# Substitutions in a minibinder against dihydrodipicolinate reductase

The target is dihydrodipicolinate reductase from Aestuariivirga.

Target sequence: MFTTRAAALRFWGVALALAALAAPAAAEKLQGAALKSFISGKRIYLAVPLGGEIPLTYRPGGVVDGSGEAAGLGRYMTPKDSGRWWVSGEKLCQKWRQWYDGKTFCFTVTKLAANKIKWVRDDGRSGVARLR

Starting binder sequence: MNVFQRMARVAQGKMSEEELKDFAEKMAAEGFKGDDGKKLSKEELLAKLKKYIGNPKALFNFYLKNV

In silico complex, binder last:
């Protein structure tokens, strides 16, 4: 039976500091070794325009695999590819054997949550992906 | 229906003219671009979708460049 500190809540709610109960999700730009360590070994589910996801696997050692297992494209026409990935400064770069015409492209990565990122590609395109 | 199911219907020739126009309009609204990096109009996208009938790999490769 001790209610000794009742007087601390008499203000107009702005000082309620209840907003401090929700720690903001840390948006963290990843680069260098941190980016490499974060991506390596991850399976990325890239959100795509008009609905759906493309699973990509970023293997340790710089191989990336992708499979567009699209329903209705047929199993012998299921698009697949493989490529290389690496980190160059603040950017994740990749070059696929066939996808993207085999061109090298890079993007910055911002961690939005433990298992969610935002990416911004050199051409200005951006999107989100979830990780596992 | 996700985008991959839509693409399969395009490649199989199973989309009506109205369905193709609707898909082209949605792609234009997403800002889909051609090889020159310029946004494609609804009309240009409709023409591209019709060219990809019977060619699912080419349709996917085009789509993927815009992902």
């Amino acid at each position: 039976m001790f209610t000794t500190r009742a007087a601390a809540l008499r203000f107009w709610g702005v000082a309620l500091a209840l907003a401090a109960l929700a720690a903001p999700a840390a948006a963290e730009k990843l680069q260098g070794a941190a980016l490499k360590s974060f991506i390596s070994g991850k399976r990325i589910y890239l959100a795509v325009p008009l609905g759906g996801e493309i699973p990509l696997t970023y293997r340790p050692g710089g191989v990336v695999d992708g499979s567009g297992e699209a329903a209705g494209l047929g199993r012998y026409m299921t698009p697949k590819d493989s490529g290389r990935w690496w980190v160059s400064g603040e950017k994740l770069c990749q070059k696929w054997r066939q996808w993207y015409d085999g061109k090298t492209f890079c993007f910055t990565v911002t961690k939005l949550a433990a298992n969610k990122i935002k990416w911004v590609r050199d051409d200005g395109r951006s999107g989100v992906a979830r990780l596992r | 229906m996700n985008v991959f199911q839509r693409m399969a219907r395009v490649a199989q020739g199973k989309m009506s003219e109205e369905e193709l126009k609707d898909f082209a309009e949605k792609m234009a609204a997403e800002g889909f671009k051609g090889d020159d990096g310029k946004k494609l109009s609804k009309e240009e996208l409709l023409a591209k979708l019709k060219k990809y009938i019977g060619n699912p790999k080419a349709l996917f490769n085009f789509y993927l460049k815009n992902v």

Nothing here has been measured; the structures and outcomes alike are computed predictions.

## F4Y+E30D

The binder bearing F4Y+E30D is predicted to underperform its parent, the starting design. In helix 1, F4 rests against target V48, I54 and A70. Tyrosine hydrogen-bonds to the target backbone at E53 and I54 but leaves V48 and A70. In helix 2, the shorter D30 trades target L50 for a salt bridge with R125. The new polar contacts may not repay the lost packing.

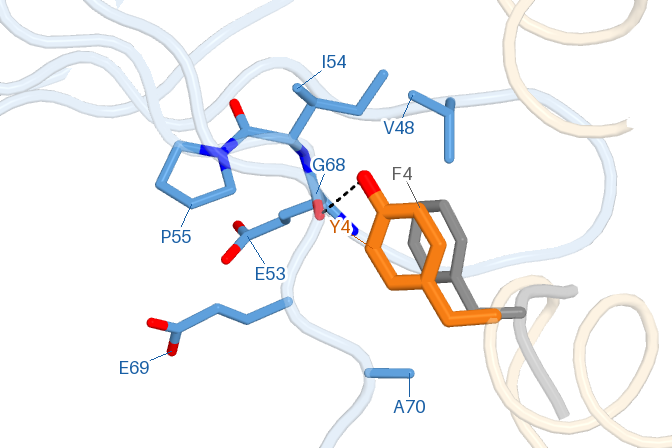
F4Y near target V48, E53, I54 and A70, with the old side chain gray, the new one orange and target residues blue. Dashes in these pictures mark polar contacts in a single prediction; only those that persist from model to model count as bonds in the text.

## V3H+K65I

With V3H+K65I, the binder likely ranks below the parent in predicted binding. H3 stays on target L50 and adds a hydrogen bond to the P49 backbone. In helix 4, I65 reaches target Y100 and R121 but gives up lysine's salt bridge with D101. That loss is a plausible cost, though binder K26 also leaves target L50.

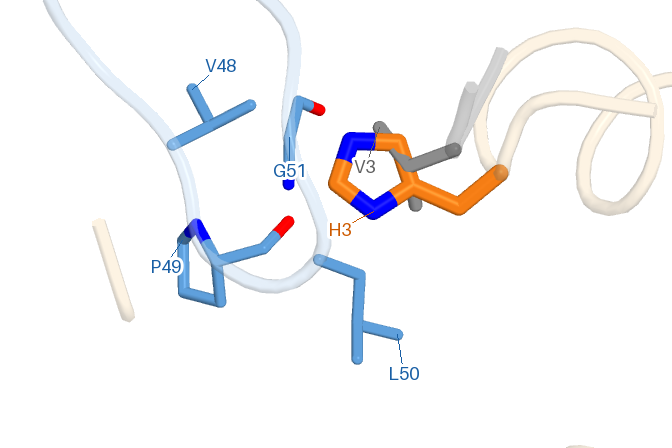
V3H beside target P49, L50 and G51.

## N61L+Y63F

N61L+Y63F appears to boost predicted binding, and this variant becomes the parent. N61 only grazes target W99, whereas leucine packs against it, a good chemical match for an indole. F63 keeps tyrosine's contact with target V48 and drops its hydrogen bond to the P49 backbone, which seems dispensable. Added nonpolar contact along helix 4 may explain the gain, but neither substitution is tested alone.

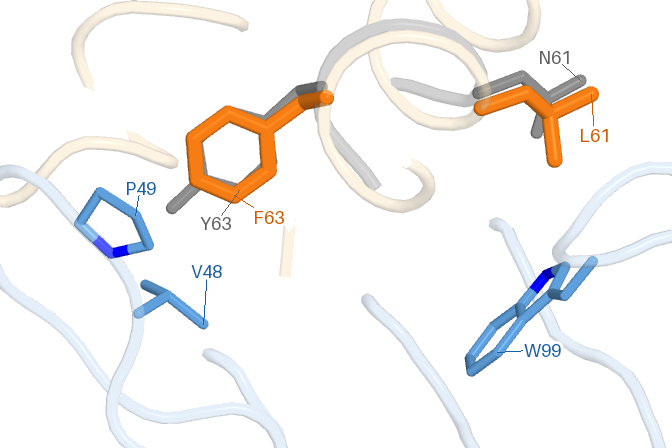
N61L and Y63F with target V48, P49 and W99.

## L64D+V67I

The variant carrying L64D+V67I falls short of the parent in the predictions. L64 lies against target W99 and Y100; aspartate exchanges the Y100 packing for a hydrogen bond to its backbone, probably paying to desolvate a charge beside aromatic rings. At the binder's C terminus, I67 shifts from target L46 and V48 to V48 and P49, losing its backbone hydrogen bond to R121.

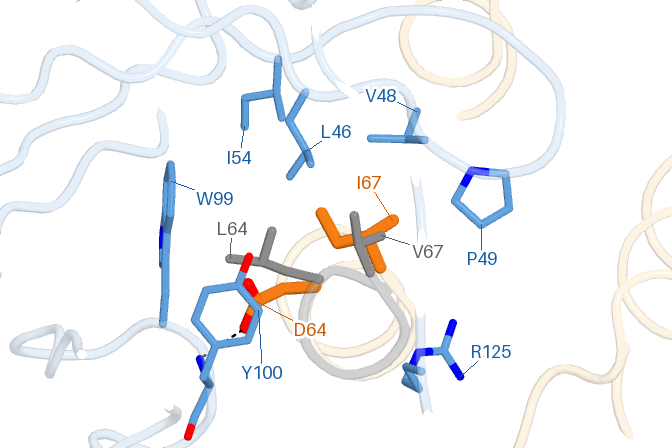
L64D and V67I among target L46, V48, P49, W99 and Y100.

## L61Y+V67E

With L61Y+V67E, the design is expected to rank far below the parent. Y61 retains target W99 and adds P79 and a hydrogen bond to Q98. E67 hydrogen-bonds to target Y100 but loses V48 and R121, and binder F63 also comes off V48. A carboxylate in valine's hydrophobic site is the likelier culprit, although the tyrosine may contribute.

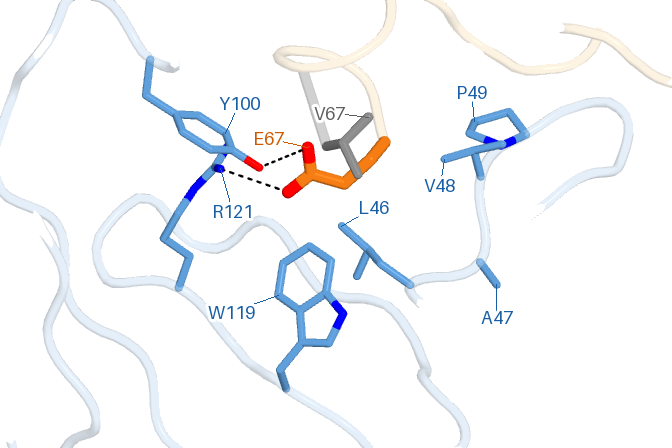
V67E near target L46, V48, Y100 and R121.

## M7L+M27L

In the modelling, M7L+M27L appears to be neutral, and the parent stays. Neither residue at binder position 7 makes a lasting target contact. In helix 2, L27 settles against target L50, which methionine only brushes, and binder A11 and Q12 pick up target Y76. These additions bring no evident benefit.

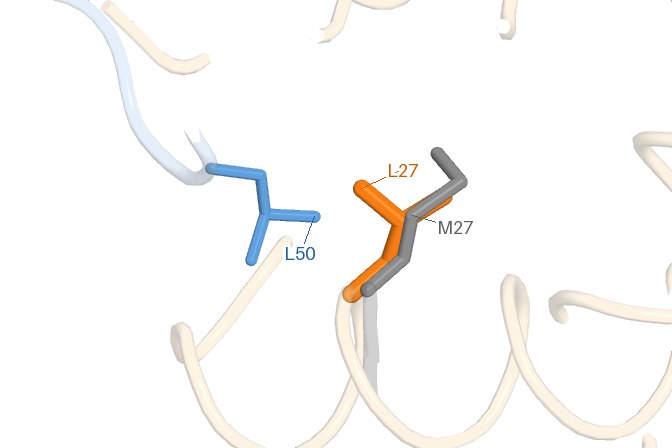
M27L beside target L50.

## A8I+L64N

The binder bearing A8I+L64N is predicted to perform like the parent and is not kept. I8 extends from helix 1 to target L73 and M77, where alanine has no consistent contact in this parent. N64 preserves packing with target W99 and Y100 and hydrogen-bonds to the Y100 backbone, but binder K65 loses its bonds to target D101 and R121. Gains and losses may cancel.

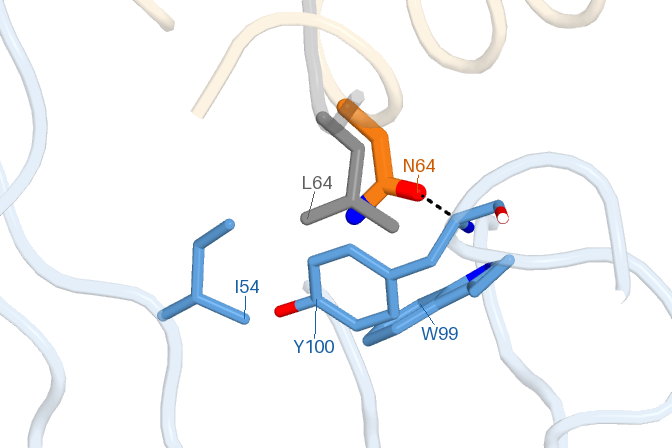
L64N with target I54, W99 and Y100.

## F4Y+E30F

With F4Y+E30F, the computed ranking falls below the parent's. This time Y4 keeps target V48 and G52 and adds E53, A71 and L73, but leaves I54. F30 holds target P49 without L50, and binder V67 loses its hydrogen bond to target R121. Tyrosine's wider reach apparently does not make up for what the variant gives away.

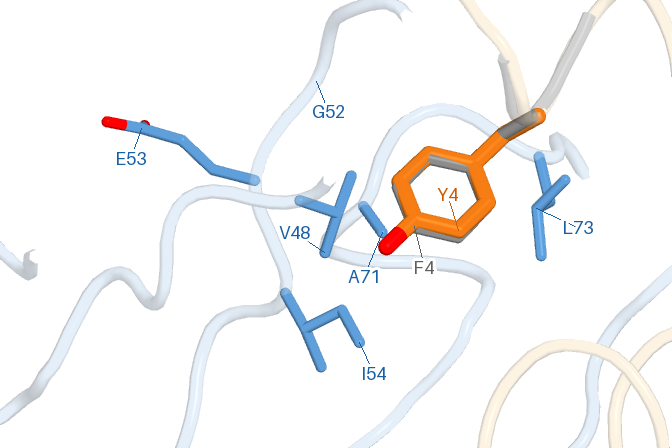
F4Y among target V48, E53, I54, A71 and L73.

## M1Q+G31A

Per the predictions, M1Q+G31A appears to strengthen binding, and both substitutions join N61L+Y63F in the parent. The contacts explain little: binder position 1 has no stable target partner before or after, and A31 keeps glycine's backbone hydrogen bond to target R125. Elsewhere, binder Q12 gains target Y76. Alanine might stiffen the loop after helix 2, but its effect cannot be separated from that of M1Q.

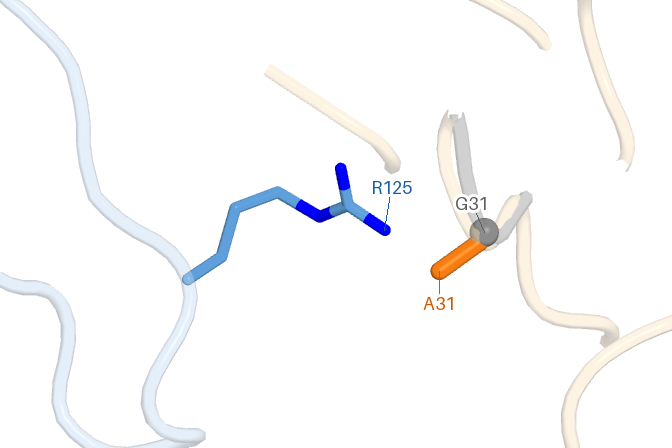
G31A beside target R125.

## E30D+K65P

The binder with E30D+K65P underperforms the new parent in the modelling. D30 again forms a salt bridge with target R125 at the expense of L50. P65 touches target Y100 but cannot pair with D101, and proline may distort the end of helix 4. Consistent with that, binder N66 and V67 lose hydrogen bonds to target R125 and Y100, respectively.

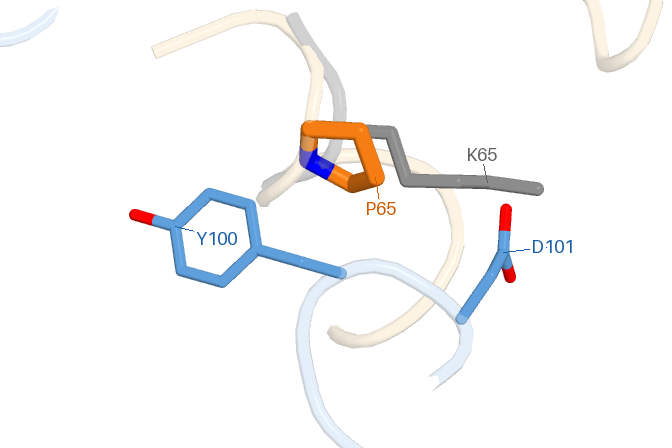
K65P near target Y100 and D101.

## E30M+L61Y

With E30M+L61Y, predicted binding is weaker than the parent's. M30 preserves packing with target P49 and L50 but lacks the backbone hydrogen bond to R125, and removes a negative charge near that arginine. Y61 stays on target W99 and adds a hydrogen bond to Q98. These modest changes do not clearly explain the decline.

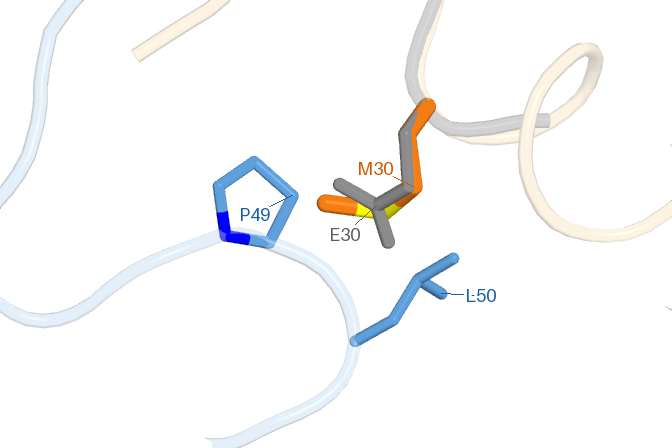
E30M against target P49 and L50.

## K57L+L64I

K57L+L64I appears to leave modelled binding unchanged, so the parent is retained. K57, in helix 4, rests on target P79, while leucine only skims P79 and Q98. I64 covers target W99 and Y100 as leucine does, suggesting that this aromatic patch accepts either branched hydrophobe.

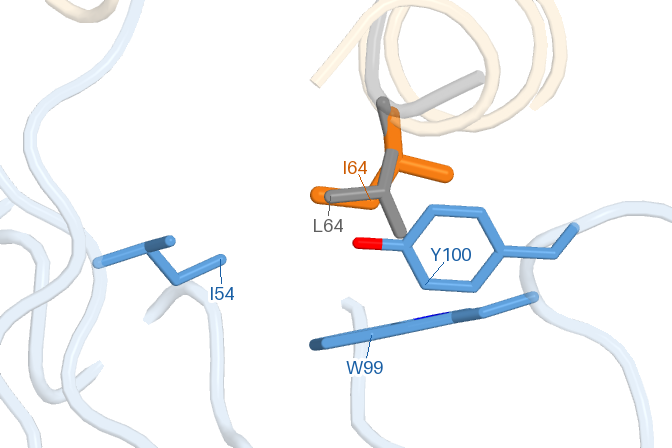
L64I beside target I54, W99 and Y100.

## Q12L+L64Q

The binder bearing Q12L+L64Q is predicted to do worse than the parent. L12 loses glutamine's contact with target Y76, as does binder P56. Q64 still packs with target W99 and Y100 and hydrogen-bonds to the Y100 backbone, much as N64 does in a neutral variant. Releasing Y76 may therefore matter, though a cost from the polar Q64 remains possible.

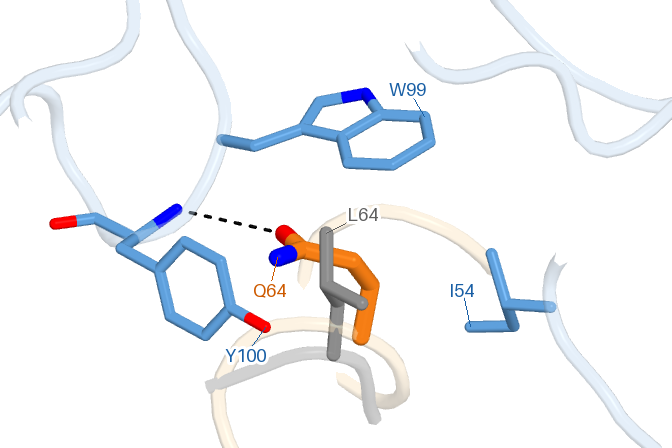
L64Q near target I54, W99 and Y100.

## N66H+V67D

With N66H+V67D, the binder likely ranks far below the parent in predicted affinity. H66 keeps a hydrogen bond to target R125 but loses the one made through the binder backbone. D67 retains only target V48, giving up L46 and the backbone hydrogen bonds to Y100 and R121. Both variants with an acid at position 67 fall steeply, which suggests that this site needs a nonpolar side chain.

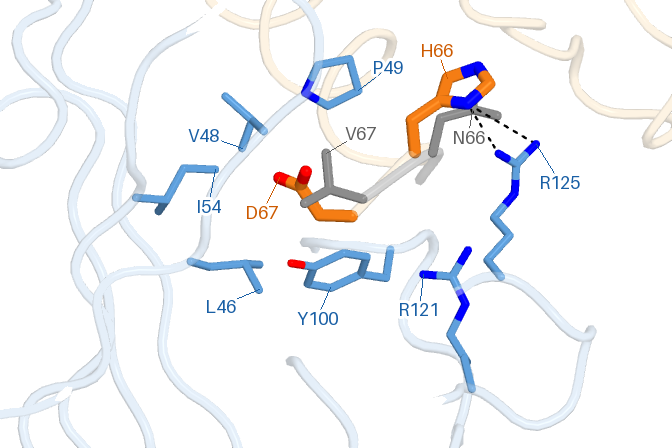
N66H and V67D with target L46, V48, Y100, R121 and R125.

## E30T+K33Q

In the predictions, E30T+K33Q appears to compromise binding. T30 maintains contact with target P49 and L50 but loses the backbone hydrogen bond to R125. In the following loop, Q33 packs against and hydrogen-bonds to that arginine, which K33 hardly reaches. The contacts look like a fair exchange, so the cost may lie in threonine's poor fit to a helix.

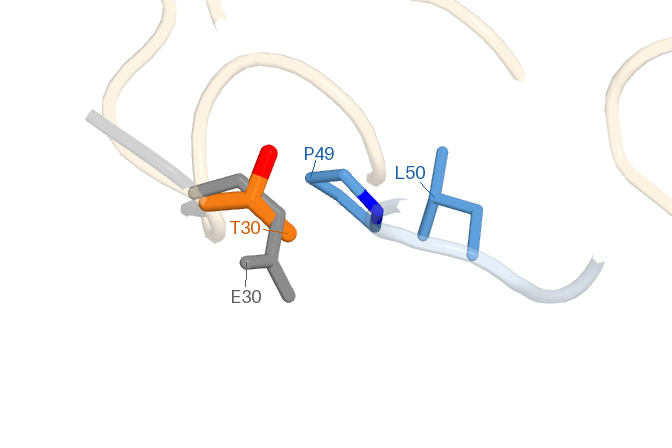
E30T beside target P49 and L50.

## K26R+L64A

The variant carrying K26R+L64A is expected to underperform the parent. R26 lies on target L50 just as lysine does. A64, however, is too short to reach target W99 and scarcely meets Y100, and binder F60 loses target G68. Uncovering the aromatic pair is the simplest explanation.

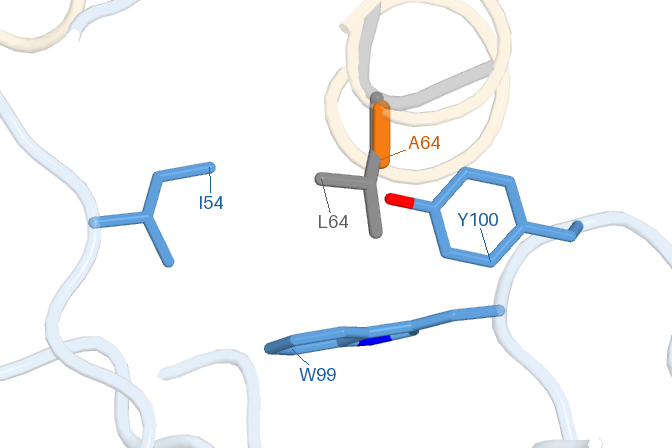
L64A with target I54, W99 and Y100.

## E30Y+F60D

With E30Y+F60D, the computed ranking drops far below the parent's. From helix 4, F60 spans target G68, L73, P79 and W99; aspartate loses them all and touches only M77. Y30 packs with target P49 and R125 but leaves L50. Replacing a well-surrounded ring with a small charged group probably does most of the damage.

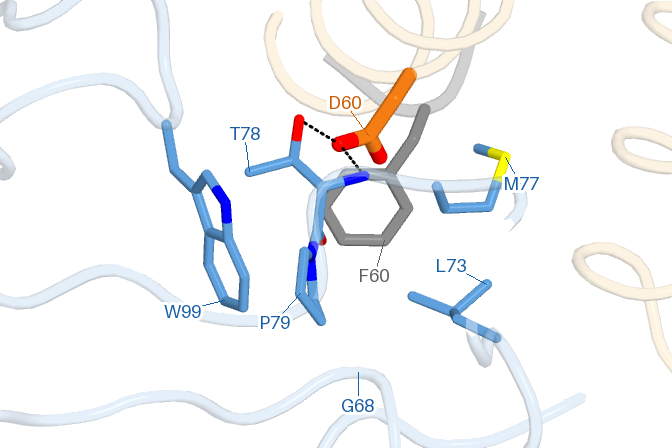
F60D among target G68, L73, M77, P79 and W99.

## F32L+F63A

F32L+F63A appears to weaken predicted binding severely. In the loop, L32 keeps only a trace of phenylalanine's contact with target P49, and A63 no longer reaches V48. Both substitutions strip bulk from the same hydrophobic stretch of the target, and they may also loosen the binder's own core.

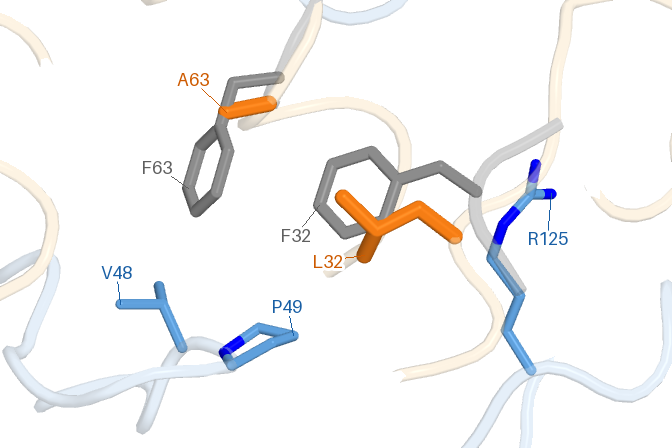
F32L and F63A near target V48, P49 and R125.

## M27F+E30L

The binder bearing M27F+E30L performs like the parent in the predictions and is not carried forward. F27 makes fuller contact with target L50 than methionine does, while L30 holds P49 and L50 without the backbone hydrogen bond to R125. Binder F23 and F32 lose target L50 and P49, respectively, so the packing seems merely redistributed.

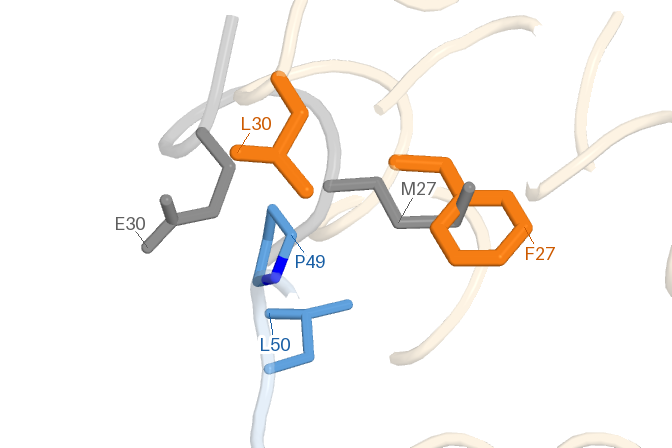
M27F and E30L against target P49 and L50.

## The final design: M1Q+G31A+N61L+Y63F

The best design carries M1Q+G31A+N61L+Y63F. It ranks far above the start in predicted binding, and its interface is modelled with confidence.

Final binder sequence: QNVFQRMARVAQGKMSEEELKDFAEKMAAEAFKGDDGKKLSKEELLAKLKKYIGNPKALFLFFLKNV

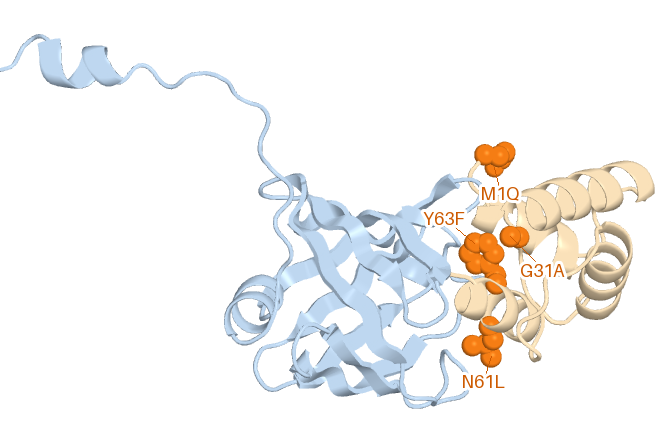
The final complex, with the target pale blue, the binder pale orange and side chains that differ from the start as orange spheres.

## What this target wants from a binder

The predictions favor nonpolar cover over two target regions, although every substitution is tested in a pair, so individual preferences are inferred. Along target L46 to I54, the cover comes from binder V3, F4, F23, F32, F63 and V67, helped by K26 and E30. Around target L73, P79, W99 and Y100, it comes from an aromatic ring at binder position 60, leucine at 61 and leucine or isoleucine at 64, where asparagine is also tolerated alongside A8I.

At the edges, the favored design pairs binder K65 with target D101, rests Q12 on target Y76, and offers backbone hydrogen bonds to target R121 and R125. Glutamate is the safest choice at binder position 30, where only leucine, together with M27F, holds level.

The predictions argue most strongly against acids at binder positions 60 and 67 and against shrinking F32 and F63 together. Variants with tyrosine at 4 or 61, with alanine, aspartate or glutamine at 64, or without K65 also fare worse. On this surface, an added hydrogen bond or salt bridge seldom appears to compensate for lost hydrophobic packing.